# Side-chain swaps in a minibinder against an SprT-like protein

The target is an SprT-like domain-containing protein from Verrucomicrobiota.

Target sequence: MLSVRERRTTKSPGEGHLIGSSHDVDLESKAREILYELGANKLACAIRVEWNSRLKTSAGRADYRHKLISLNPRLFEHPAEIDRTLRHELAHILAQFRAGRRRILPHGAEWRKACRDLGIADEKRCHNLPFPAKRYVARFMYRCPNCRQEFPRVHRARRAVACLACCRAHNGGEFDARFRLVLVSCSGGL

Starting binder sequence: MVFRLSRDEKRELEPQMTPEMRVGRYAVYQLKNGFFVVVNAYDPDEIYLVDSPDDDVLDEFLDELQ

Predicted starting complex, target first:
Amino acid sequence: MLSVRERRTTKSPGEGHLIGSSHDVDLESKAREILYELGANKLACAIRVEWNSRLKTSAGRADYRHKLISLNPRLFEHPAEIDRTLRHELAHILAQFRAGRRRILPHGAEWRKACRDLGIADEKRCHNLPFPAKRYVARFMYRCPNCRQEFPRVHRARRAVACLACCRAHNGGEFDARFRLVLVSCSGGL
Amino acid sequence: MVFRLSRDEKRELEPQMTPEMRVGRYAVYQLKNGFFVVVNAYDPDEIYLVDSPDDDVLDEFLDELQ
């Protein structure tokens, strides 16, 4: 077997870094300035913002543990939404920062207050972007062979999944291959 | 988006949770609005809310947990 696959590892570290994510200095500076103006100086020093190409339909992601905001590169198709998306994700991090170790609901009172302070007081709990409408049209139907419950999916399942209800009823909640979901139809071409 | 939830926050959502699938160590439920709740079957304190109805977003998250 040749070591031809050795060439799949590029000698350009920055290029390999861009496969899944890339740092955005300008948006980080913007987030830092916003947090500084709100008095969250320690958070402002730690905040990071990246573009993450592994995000497909989600507009962004907030990771409080790492003080990281990940944004979907498809926002370049909707540049007017970048600032609002950044502030939406920042609201989650700011709300948790203000609460410290206290557990809070993701879209509770703390989040709503953070949204007001960030200038997005009317922000909805679900940040929907104008991605193609068909992304939520189920094209694949899976079924549990035991209970016959159907599970519509937008994308083909990438791993073995089982019907949770049947696993709970018949195997103490543990994965059971008897209840592995089976693809029973796909809709074409629409 | 994905958020860590407390047990109390999960309890507030339980009336809306419908069992969906078991994947590895995780039990996945769906809420009425299409979002997902992911619970570690072996650690009742490991609870996530997936703030999207898109099953590819869910699958991406589950891959990161592996």

All structures and changes in binding described here are computed, not measured.

## Round 1: D55T

Binder Asp55, in the second helix, forms a salt bridge with target Arg153 and hydrogen bonds to the backbone of Val154 and His155. With D55T in place, the binder is predicted to roughly match the starting design, which is retained. Threonine keeps only the packing against Arg153, while binder Asp56 gains a hydrogen bond to target His155. The aspartate's polar contacts appear replaceable.

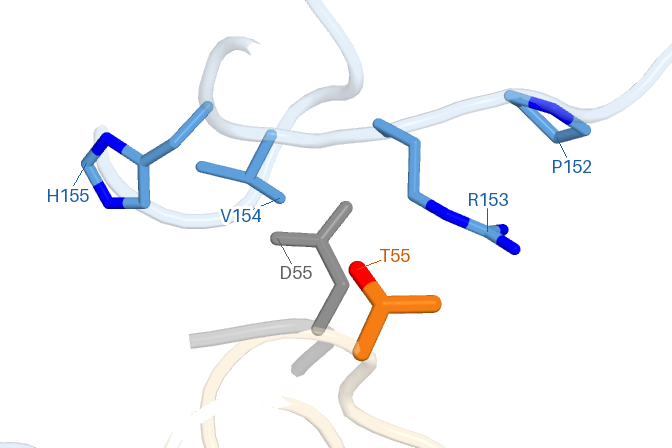
D55T beside target Arg153, Val154 and His155, with the old side chain gray, the new one orange and target residues blue. Only one of the repeated predictions is pictured each time, with dashes for its possible hydrogen bonds; only those that persist from model to model count as bonds in the text.

## Round 2: M21F+A27M

Binder Met21, in the second strand, rests on target Val161, and Ala27, in the third, on target Leu164. The M21F+A27M variant is expected to bind more strongly and becomes the best design so far. Both positions keep their partners, and binder Phe35 now meets target Arg125. Larger nonpolar side chains may cover the hydrophobic patch better, but neither swap can be credited alone.

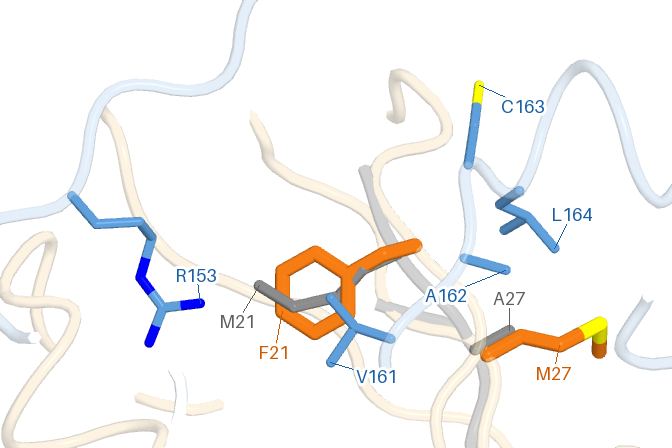
M21F+A27M with target Val161 and Leu164.

## Round 3: R22F

Binder Arg22, in the second strand, pairs its backbone with target Ala162, hydrogen-bonds to the Gly173 backbone, lies against Phe175 and forms a salt bridge with Glu174. Predicted binding after R22F is worse than that of the best design so far, so arginine stays. Phenylalanine preserves the backbone pairing and adds packing on target Leu164 and Cys167, but the binder shifts. The extra nonpolar contact apparently cannot replace arginine's polar bonds.

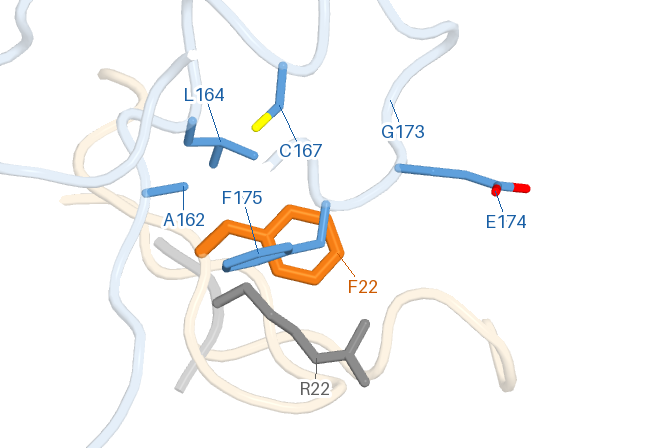
R22F among target Ala162, Leu164, Glu174 and Phe175.

## Round 4: E64Y

Binder Glu64, in the second helix, forms a salt bridge with target Arg61. With E64Y in place, the modelled binder is about level with the best design so far, and the swap is dropped. Tyrosine finds no lasting partner, which suggests that the bridge matters little, although added packing by binder Phe21 could mask a loss.

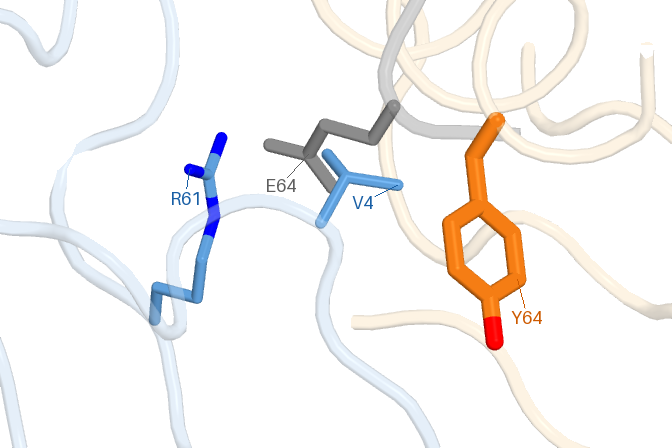
E64Y with target Val4 and Arg61.

## Round 5: D59Y

Binder Asp59, also in the second helix, pairs with the charge of target Arg153, and its backbone hydrogen-bonds to target Arg158. The D59Y variant is predicted to bind less strongly and is set aside. It cannot be placed reliably on the target, but losing a negative charge beside two arginines is a plausible cause.

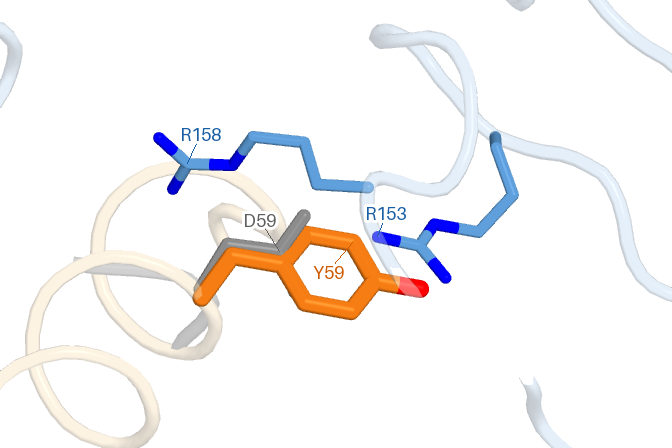
D59Y laid onto the earlier pose, beside target Arg153 and Arg158.

## Round 6: F21Y

Binder Phe21 lies against target Val161. Computed binding after F21Y surpasses that of the best design so far, and the swap is kept. Tyrosine also reaches target Phe151 and Leu181 and hydrogen-bonds to Arg153. In this setting, its hydroxyl may hold the ring where it covers more hydrophobic surface.

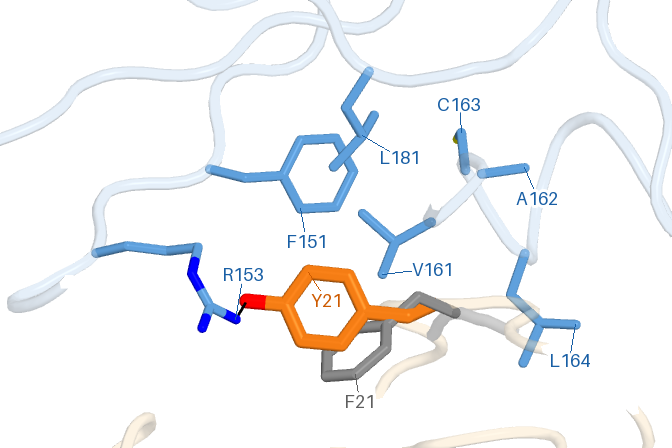
F21Y among target Phe151, Arg153, Val161 and Leu181.

## Round 7: Y21M

Binder Tyr21 now touches target Phe151, Arg153, Val161 and Leu181. With Y21M in place, the binder is predicted to fall far short of the best design so far, so tyrosine stays. Methionine touches only Val161, and binder Asp55 loses its salt bridge to Arg153. The smaller footprint probably contributes to the loss.

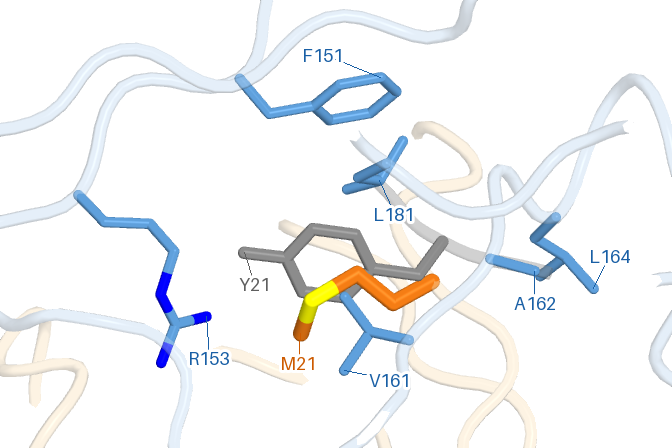
Y21M with target Phe151, Arg153, Val161 and Leu181.

## Round 8: R22G

Besides making its polar bonds, binder Arg22 now lies along target Leu164, Cys167 and Phe175. The R22G variant is expected to bind far less strongly and is discarded. No dependable bound structure emerges. Glycine removes the whole side chain, and its flexibility may also loosen the strand's pairing with target Ala162.

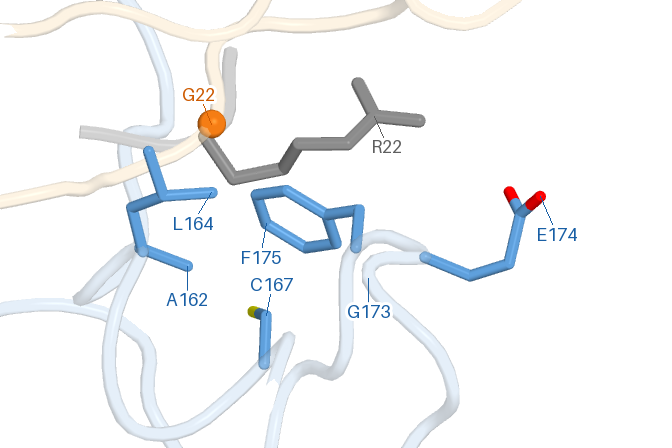
R22G laid onto the earlier pose, near target Ala162, Glu174 and Phe175.

## Round 9: E12W+D55R

Binder Glu12, in the first helix, has no stable partner, whereas Asp55 engages target Arg153, Val154 and His155. Predicted binding after E12W+D55R is far worse than that of the best design so far, and neither swap is kept. The variant's position on the target is uncertain. A long, positive side chain could crowd or repel Arg153, but the tryptophan may share the blame.

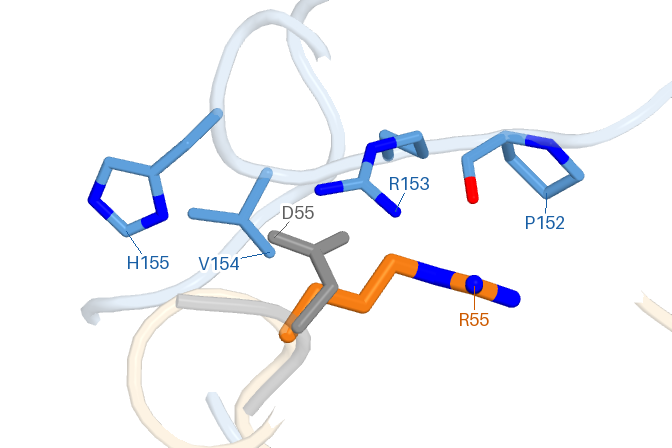
D55R laid onto the earlier pose, beside target Arg153, Val154 and His155.

## Round 10: Y42F

Binder Tyr42, in a loop, touches and hydrogen-bonds to target Glu174. With Y42F in place, the modelled binder underperforms the best design so far, and the swap is rejected. Phenylalanine makes no persistent contact, and binder Arg22 loses its salt bridge to Glu174. The hydroxyl therefore seems to help position that glutamate for the arginine.

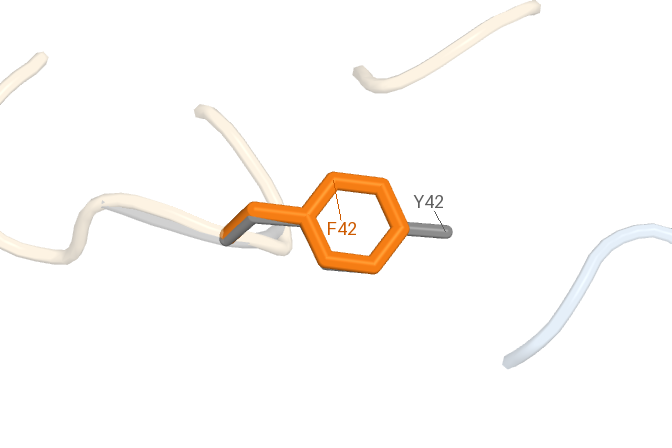
Y42F, with the old binder laid onto the new pose.

## Round 11: P19L

Binder Pro19, in the second strand, sits against target Leu164 and Ala165. The P19L variant is predicted to bind more strongly and is carried forward. Leucine meets target Phe151 and Pro152 instead. Binder Glu20 leaves Phe151 for target Leu164 and a salt bridge with Arg168, while binder Tyr21 loses its hydrogen bond to target Arg153. Removing the rigid proline may let the strand settle with better-matched partners.

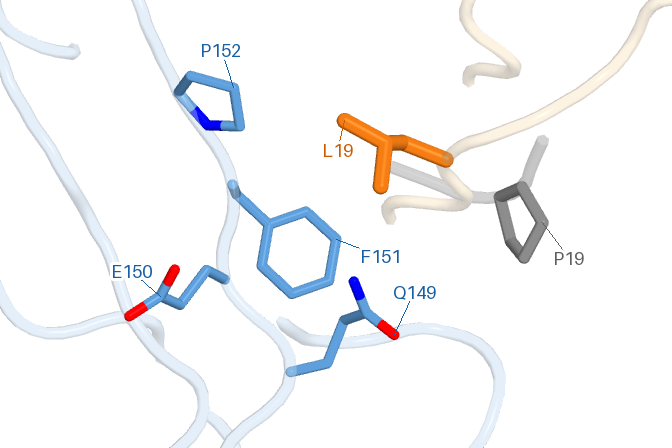
P19L near target Phe151 and Pro152, with the old binder laid onto the new pose.

## Round 12: D55Y

Binder Asp55 still holds target Arg153 and the backbone of Val154 and His155. Computed binding after D55Y is far worse than that of the best design so far, so aspartate remains. The variant has no trustworthy placement. Since threonine is tolerated here without a charge, the ring's bulk is the likelier problem.

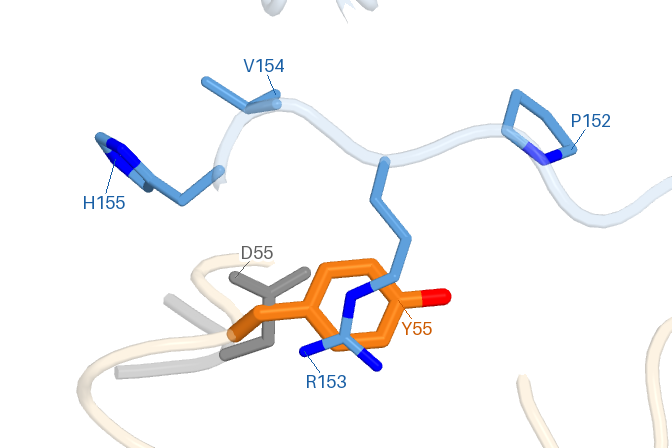
D55Y beside target Arg153, Val154 and His155.

## Round 13: L13V

Binder Leu13, in the first helix, only grazes target Cys126. With L13V in place, the binder is expected to perform about as well as the best design so far, which stands. Valine brushes the same residue, so this marginal contact probably contributes little.

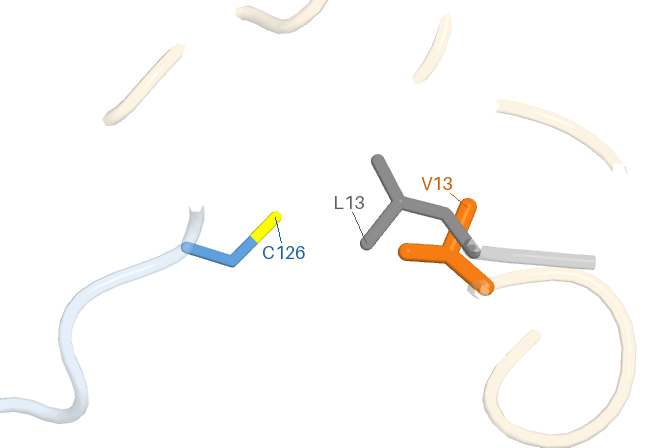
L13V near target Cys126.

## Round 14: Y21M

In the binder carrying Leu19, Tyr21 lies against target Phe151, Val161 and Leu181, with no hydrogen bond to Arg153. The Y21M variant is predicted to bind more strongly and is adopted. Methionine now reaches Phe151 as well as Val161, and binder Asp59 gains a salt bridge to target Arg158.

This reverses the result of round 7, and the only sequence difference is P19L. That swap seems to remove tyrosine's polar advantage while letting a flexible methionine span the patch.

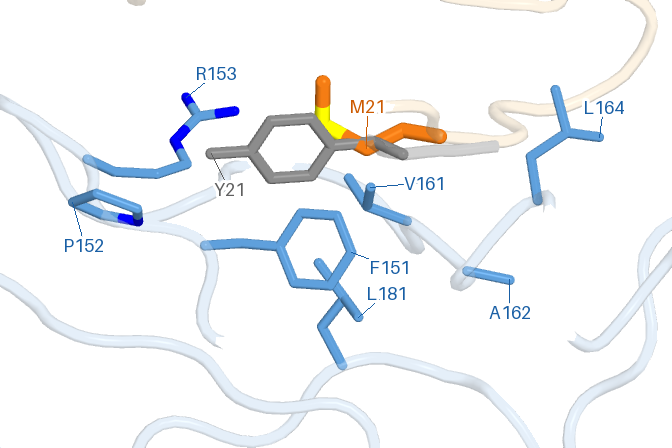
Y21M among target Phe151, Val161 and Leu181.

## Round 15: R4W

Binder Arg4, in the first strand, sits near the like charge of target Arg103. Modelled binding after R4W is on par with that of the best design so far, and the swap is not kept. Tryptophan only skims target Leu105, and any relief from repulsion appears to bring little net gain.

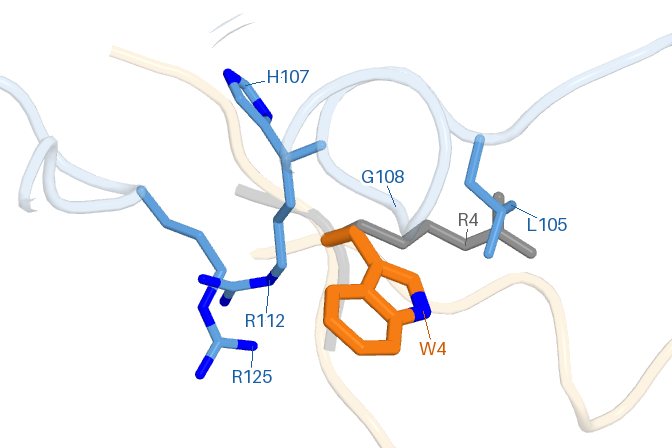
R4W near target Leu105 and His107, with the old binder laid onto the new pose.

## Round 16: E9D

Binder Glu9, in the first helix, rests on target Leu105 and hydrogen-bonds to its backbone. With E9D in place, the binder is predicted to roughly equal the best design so far, so glutamate stays. The shorter aspartate keeps the packing but loses the hydrogen bond, which seems dispensable.

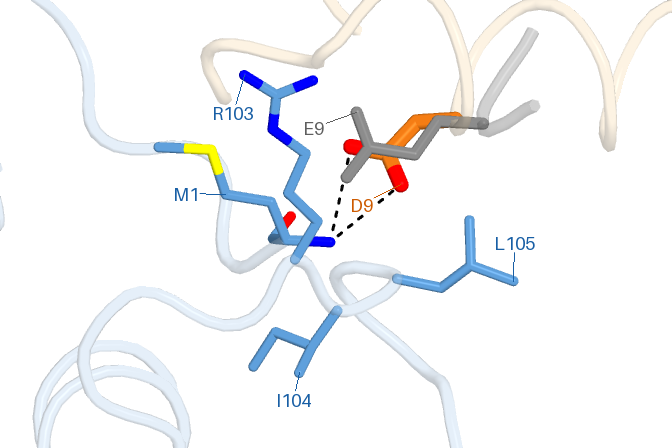
E9D beside target Arg103, Ile104 and Leu105.

## Round 17: R22E

Binder Arg22 retains its bonds to target Ala162, Gly173 and Glu174. The R22E variant is expected to bind far less strongly and is discarded. No reliable complex is found, but glutamate would likely repel Glu174, and its side chain cannot donate arginine's hydrogen bond to Gly173.

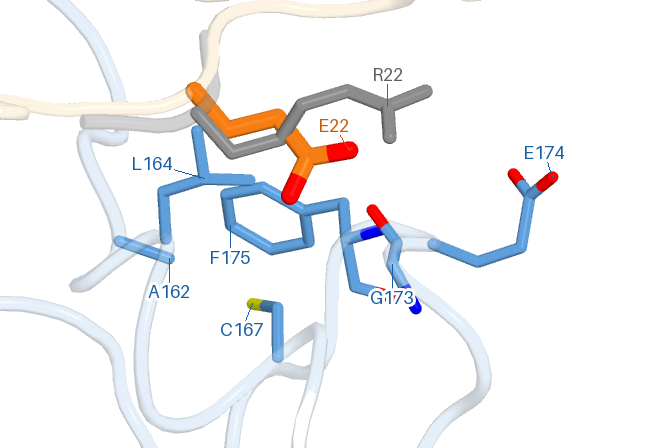
R22E laid onto the earlier pose, near target Gly173, Glu174 and Phe175.

## What the target wants from a binder

The best design overall comes from round 14 and is predicted to bind far better than the start. With position 21 back at methionine, its net change is P19L+A27M.

Final binder sequence: MVFRLSRDEKRELEPQMTLEMRVGRYMVYQLKNGFFVVVNAYDPDEIYLVDSPDDDVLDEFLDELQ

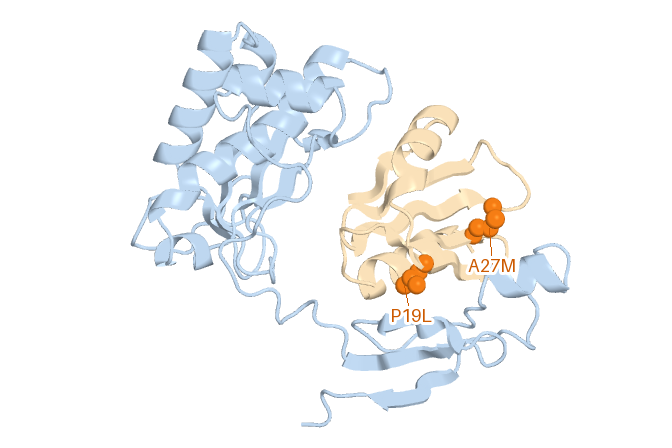
The final complex, with the target pale blue, the binder pale orange and the P19L+A27M side chains as orange spheres.

The predictions favor a binder strand whose backbone, at Glu20 and Arg22, pairs with target Leu164 and Ala162. Around it, nonpolar binder residues Leu19, Met21, Val23 and Met27 cover target Phe151, Val161 and Leu164, although Met27 is never tested alone. The preference at position 21 depends on the strand: tyrosine with Pro19, methionine with Leu19.

They also favor binder Arg22 and the hydroxyl of Tyr42 together at target Glu174, and an acidic second helix, notably Asp59, facing target Arg153, Arg158 and Arg159. Binder position 55 suits a small polar residue such as aspartate or threonine. The single swaps at binder positions 4, 9, 13 and 64 make little predicted difference. The changes to avoid, by these predictions, are replacing Arg22, removing the Tyr42 hydroxyl and putting a bulky ring at position 55 or 59.